# Substitutions in a minibinder against a Thiomonas DUF3806 domain-containing protein

Target, the DUF3806 domain-containing protein from Thiomonas (possibly one domain of it): MRLFHLEPSDTQQLAQWLQQADALVLAQGGGDVLSGTLQDLPILQNLIAQHPAAPTPEQLHAVSAALGRVLLHEQAGSEWAIVQGVHQRGYAIRRMGTLHWVSPEGALRSHLHGGARLDLRQLFASLCERLNPPAMAA

Starting minibinder, 78 residues: SFAIKLIFEDGNTVTIPVDDNLQAVLEDDSYSDDEKLEAIKEFLVIDYGAEVDKKGVVYLDSKGDGKHKVVRIELLKQ

Every structure and effect on binding described here was computed by a predictive model, and none was measured.

## Helix 2 and its surroundings

Step 1 made the substitutions E42Y and I46L in helix 2 of the starting design, the initial reference. Binder E42 had rested against target M1, G85, V86 and Q88 and hydrogen-bonded to the backbone of V86, H87 and Q88, while binder I46 had touched target M1, V83 and Q88 and bonded through its backbone to S103. Predicted affinity was far lower. The variant could not be placed reliably, possibly because tyrosine cannot reproduce a carboxylate's hold on a loop backbone, though I46L may have contributed.

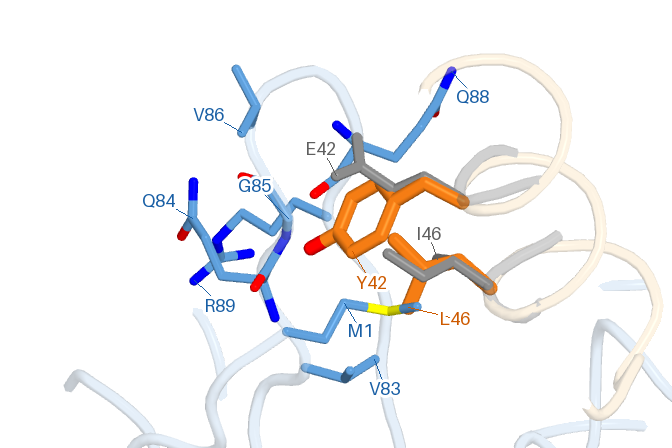
E42Y and I46L, overlaid on the reference pose near target M1, V83, Q84, G85, V86, Q88 and R89, with old side chains gray, new ones orange and target residues blue. Only one of the repeated predictions is pictured each time, with dashes for its possible hydrogen bonds; the text follows the consensus of the predictions, so the two can differ.

Step 2 combined I16Y in strand 2 with S62D in a loop. Binder I16 had grazed target H113, and S62 had grazed target S110, H111 and G114. The pair scored about level with the reference. Y16 now lay against target H113, while binder Y48 lost that contact, and a backbone hydrogen bond to target S110 passed from binder D61 to Y48. Contacts seemed to have been traded with little net gain.

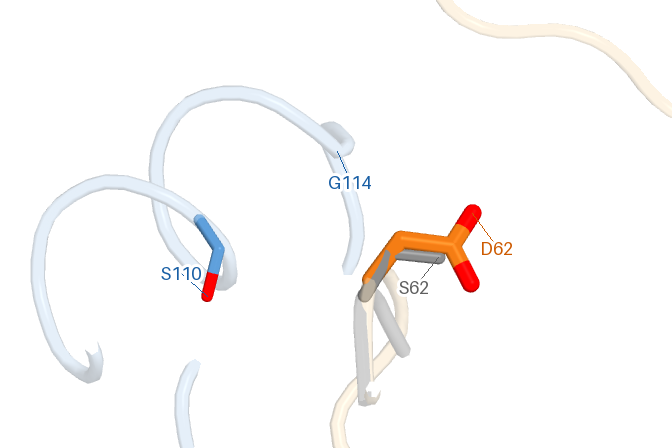
S62D beside target S110 and G114.

Step 3 introduced F43A in helix 2, where the phenyl ring had leaned on target Q88. It scored below the reference. Alanine still reached Q88, but a methyl group covers much less surface than a ring, which probably accounted for the drop.

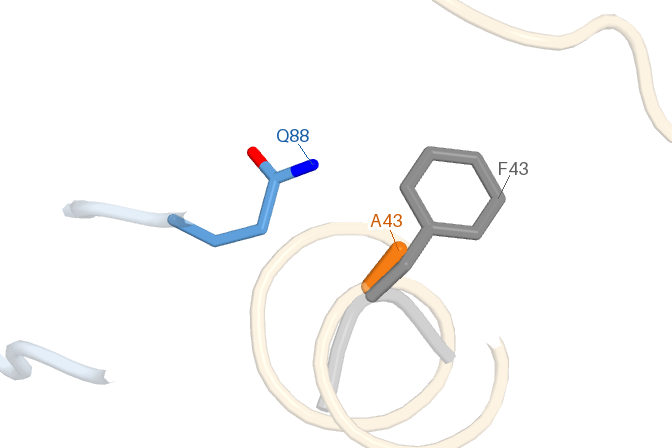
F43A beside target Q88.

Step 4 paired V25I in helix 1 with G49S in the loop after helix 2. Binder V25 had touched target H87, and the G49 backbone had hydrogen-bonded to target R130. Predicted affinity was essentially unchanged, and neither substitution was kept. Both old contacts survived, and S49 added packing against target G106 and A107 and a side-chain bond to R130. Elsewhere, binder N21 bonded to the target H87 backbone and binder D61 met target H111. The cost of taking a hydroxyl out of water, or an effect of V25I, may have offset these gains.

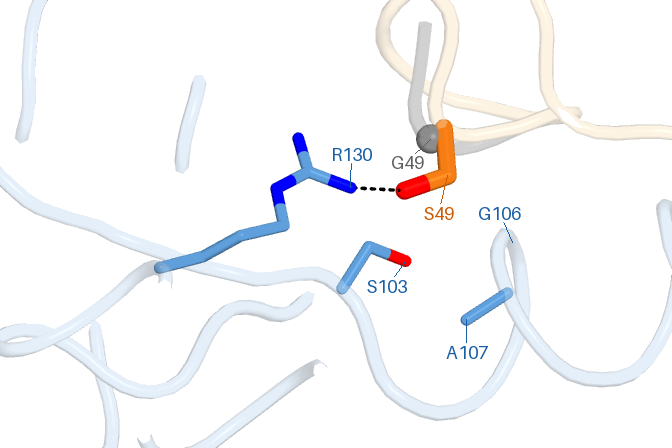
G49S among target S103, G106, A107 and R130.

Step 5 tested E42D alone, shortening the side chain that had bonded to the backbone of target V86, H87 and Q88. The variant scored far below the reference and had no dependable bound position. Since aspartate keeps the charge and lacks only a methylene, the position appeared to need glutamate's reach.

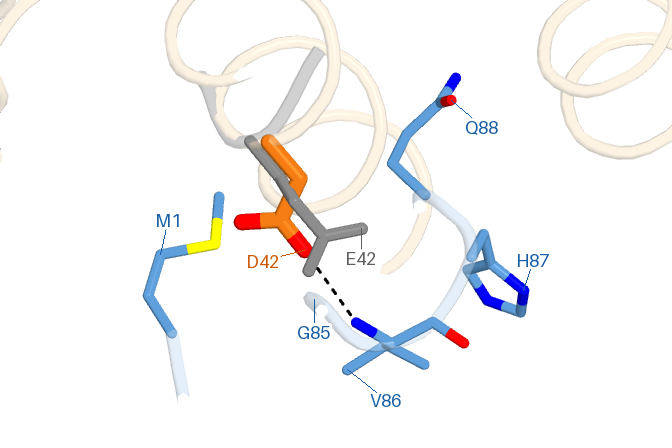
E42D near target M1, G85, V86, H87 and Q88.

Step 6 made E42S and K63M. Binder E42 had held the target loop from G85 to Q88, whereas the loop residue K63 had only brushed target H111 and A116. Predicted affinity was much lower, and the binding arrangement was uncertain. Serine is short and uncharged, so loss of the glutamate's hydrogen bonds was the likely cause, although K63M was not tested separately.

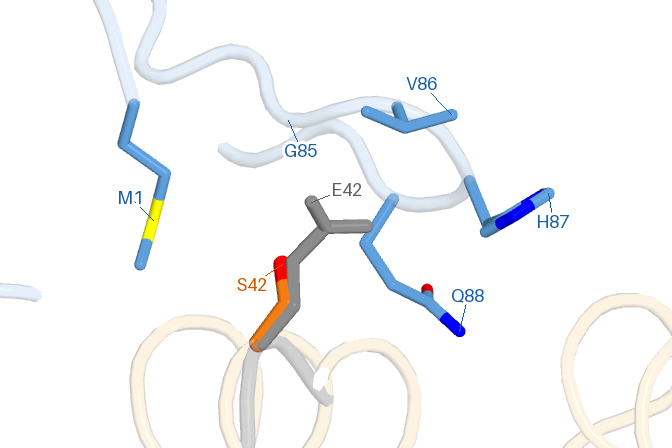
E42S, overlaid on the reference pose near target M1, G85, V86, H87 and Q88.

Step 7 joined E42D, at the same contact with the target loop, to S62I, where serine had skimmed target S110, H111 and G114. This scored far below the reference. D42 touched target M1 and Q88 and bonded to the V86 backbone, but the bonds to H87 and Q88 were gone. I62 lay against target S110 and H113 and made a backbone bond with G114, while binder K67 came near the like-charged target R130. The added packing apparently could not make up for the shorter acid.

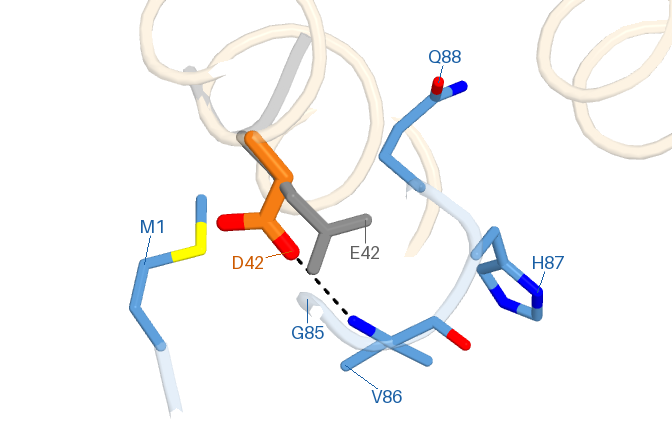
E42D with target M1, G85, V86, H87 and Q88.

## Around target S110, H113 and Q88

Step 8 placed L60Y in a binder loop, where leucine had made only slight contact with target S110. Predicted affinity was lower. Y60 packed against target S110 and H113 and hydrogen-bonded to H113, which binder V14 and I16 also now met. However, binder D19 lost its bond to target Q88, binder Y48 its packing on target S110, and binder G49 its bond to target R130. The larger ring may have shifted the binder away from more valuable contacts.

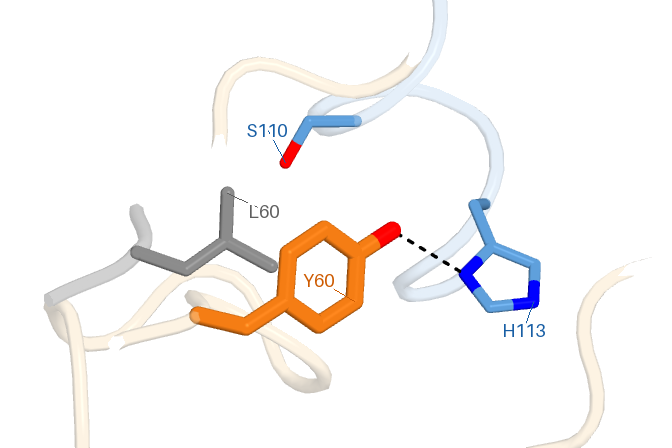
L60Y beside target S110 and H113.

Step 9 made I46Q in helix 2, where isoleucine had nestled among target M1, V83 and Q88. It scored far below the reference, with no trustworthy placement on the target. A polar amide probably suited the greasy methionine and valine surfaces poorly, since it would shed water without finding good hydrogen-bond partners there.

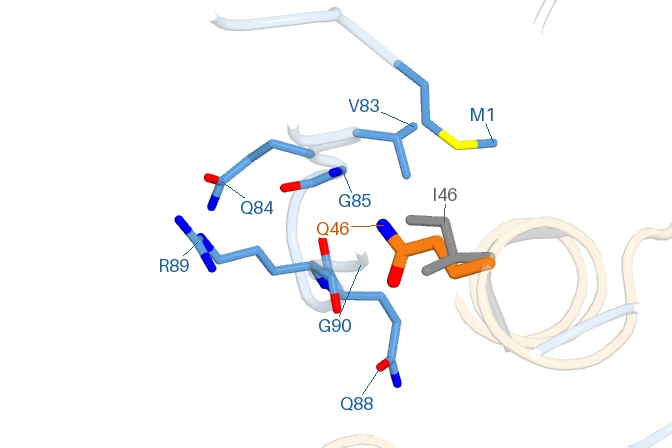
I46Q, overlaid on the reference pose near target M1, V83, Q84, G85, Q88, R89 and G90.

Step 10 introduced Y48D at the end of helix 2. The tyrosine had lain along target R109, S110 and H113. Predicted affinity fell far below that of the reference, and no reliable complex emerged. An acid might seem a good partner for arginine, but this stretch of target helix appeared to favor the broad surface of a ring.

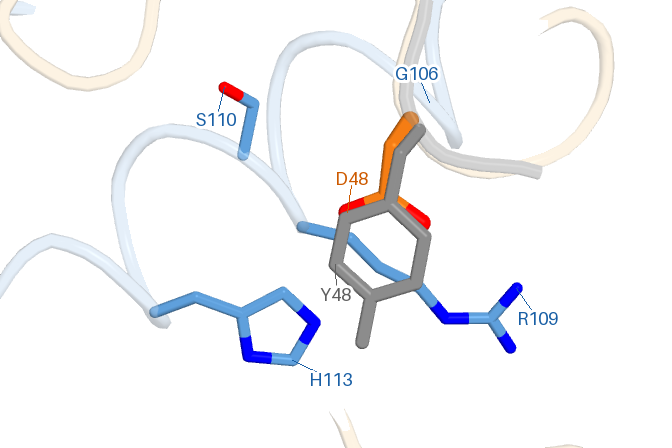
Y48D near target G106, R109, S110 and H113.

Step 11 combined P17S in strand 2 with L22Q in helix 1. Binder P17 had lightly touched target H113, and L22 had lightly touched target Q88. The variant scored below the reference. S17 had no persistent target contact, and Q22 remained at the fringe of Q88. These small differences did not explain the result; the proline or leucine may have supported the binder's own fold.

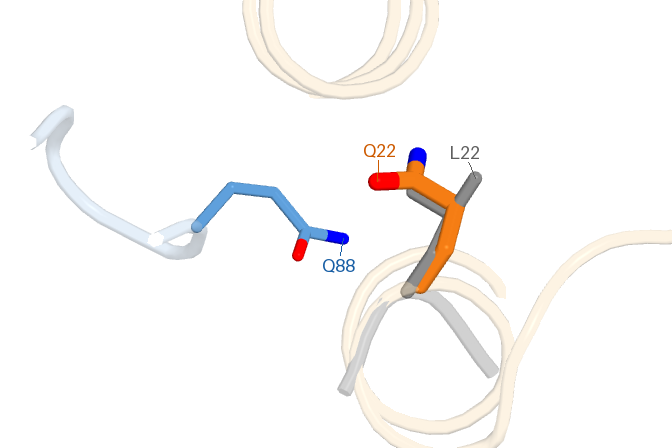
L22Q beside target Q88.

## The end of helix 2 and the binder's loops

Step 12 made G49A alone, where glycine had contributed only a backbone hydrogen bond to target R130. Predicted affinity was higher, and this design became the reference. A49 kept that bond and fitted against target G106 and A107, although binder G64 lost its backbone bond to target Q122. The methyl group probably filled a small nonpolar gap. Serine had reached the same residues in step 4 without benefit, which was consistent with a preference for a nonpolar group, though V25I clouded that comparison.

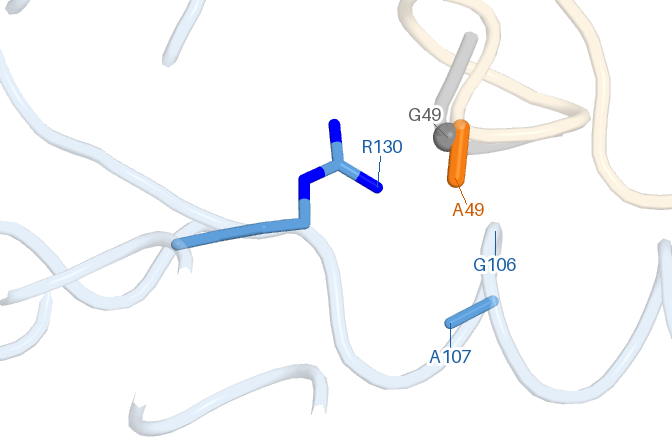
G49A among target G106, A107 and R130.

Step 13 added D47Q and V70I to the G49A design. Binder D47, in helix 2, had bonded to target R109 through its own backbone, and the loop residue V70 had made no lasting target contact. The pair scored above the reference and was carried forward with G49A as the new reference. Q47 kept the R109 bond and gained hydrogen bonds to target Q88 and the R89 backbone. I70 stayed clear of the target, and the bond from binder G64 to target Q122 returned. Glutamine's longer reach and ability to donate hydrogen bonds offered a plausible explanation, but an indirect effect of V70I could not be excluded.

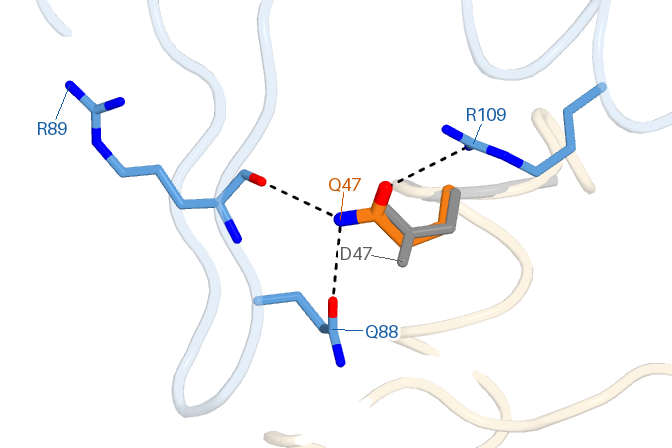
D47Q among target Q88, R89 and R109.

## Around target H87, H111 and H113

Step 14 made the loop substitutions Y31T and D61H. Binder Y31 had rested on target H87, while D61 had touched and hydrogen-bonded to target H111 and made a backbone bond to S110. Predicted affinity hardly moved, so the reference stood. T31 lost steady contact with the target, H61 turned to target R130, and binder G64 gained a backbone bond to target H111. Either the old contacts mattered little or the new ones compensated.

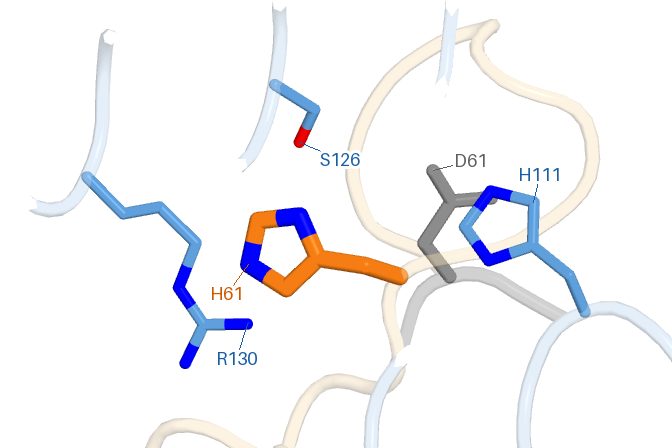
D61H near target H111, S126 and R130.

Step 15 paired T15Y in strand 2 with L22K in helix 1. The binder T15 backbone had bonded to target H113, and L22 had grazed target Q88. This design scored below the reference. Y15 made no consistent target contact, and K22 still only grazed Q88. Hydrogen bonds from binder D19 to target Q88 and from binder N21 to the target H87 backbone also disappeared. As in step 11, a polar replacement for L22 accompanied a decline, perhaps by unsettling helix 1, but neither step isolated it.

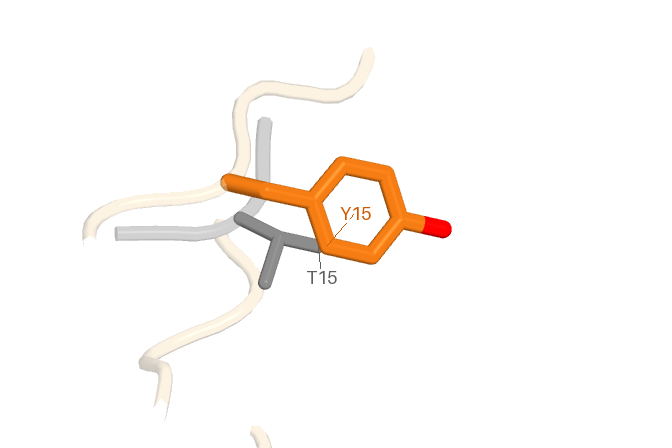
T15Y, with no target residue close enough to be drawn.

Step 16 tested Y31K alone, replacing the ring that had rested on target H87. The variant scored on a par with the reference and was not retained. K31 only brushed H87. Together with step 14, this suggested that aromatic packing here contributed little to predicted affinity.

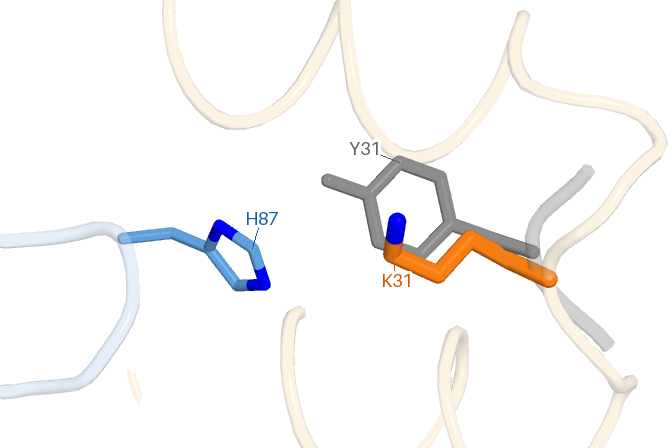
Y31K beside target H87.

Step 17 made V14L in strand 2, where valine had just reached target H113. There was no appreciable change in predicted affinity, and the reference was kept. L14 packed more fully against H113, while binder D61 lost its hydrogen bond to target H111. As in steps 2 and 8, extra contact with H113 came with losses elsewhere, which may have cancelled any benefit.

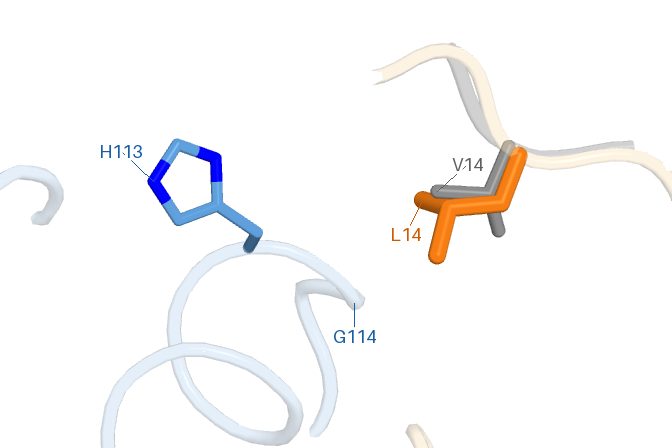
V14L beside target H113 and G114.

## The interface as a whole

The best design came from step 13 and carried D47Q, G49A and V70I. Its predicted affinity was far higher than that of the starting design, and its interface was modelled with confidence.

Final sequence: SFAIKLIFEDGNTVTIPVDDNLQAVLEDDSYSDDEKLEAIKEFLVIQYAAEVDKKGVVYLDSKGDGKHKIVRIELLKQ

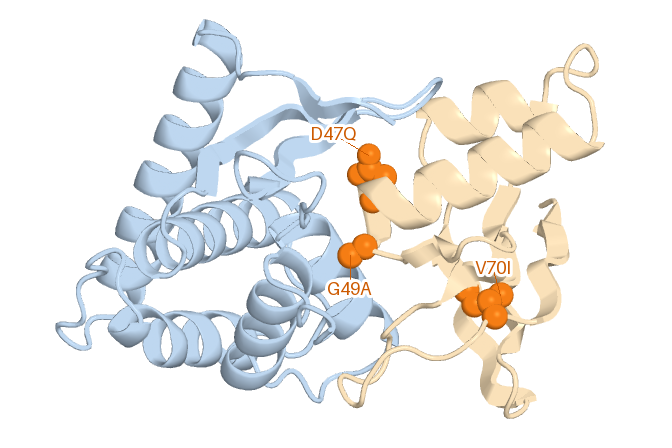
The final complex, with the target pale blue, the binder pale orange and the side chains of D47Q, G49A and V70I as orange spheres.

The predictions favored an interface carried by binder helix 2 and the loop after it. They called for glutamate at 42, long enough to bond with the backbone of target V86, H87 and Q88, and a hydrophobic side chain such as isoleucine at 46 against target M1 and V83. They also favored keeping the aromatic rings of binder F43 on target Q88 and binder Y48 along target R109, S110 and H113. A small nonpolar alanine at 49 suited target G106 and A107. Glutamine at 47, tested only together with V70I, supplied hydrogen bonds to target Q88 and R89.

The predictions argued against shortening binder E42, trimming F43, or putting glutamine at 46 or aspartate at 48, and, less certainly, against making L22 polar. Binder position 31 tolerated change, and added bulk facing target H113 brought no net gain. Overall, they favored preserving the central contacts and making small, well-fitted changes beside them.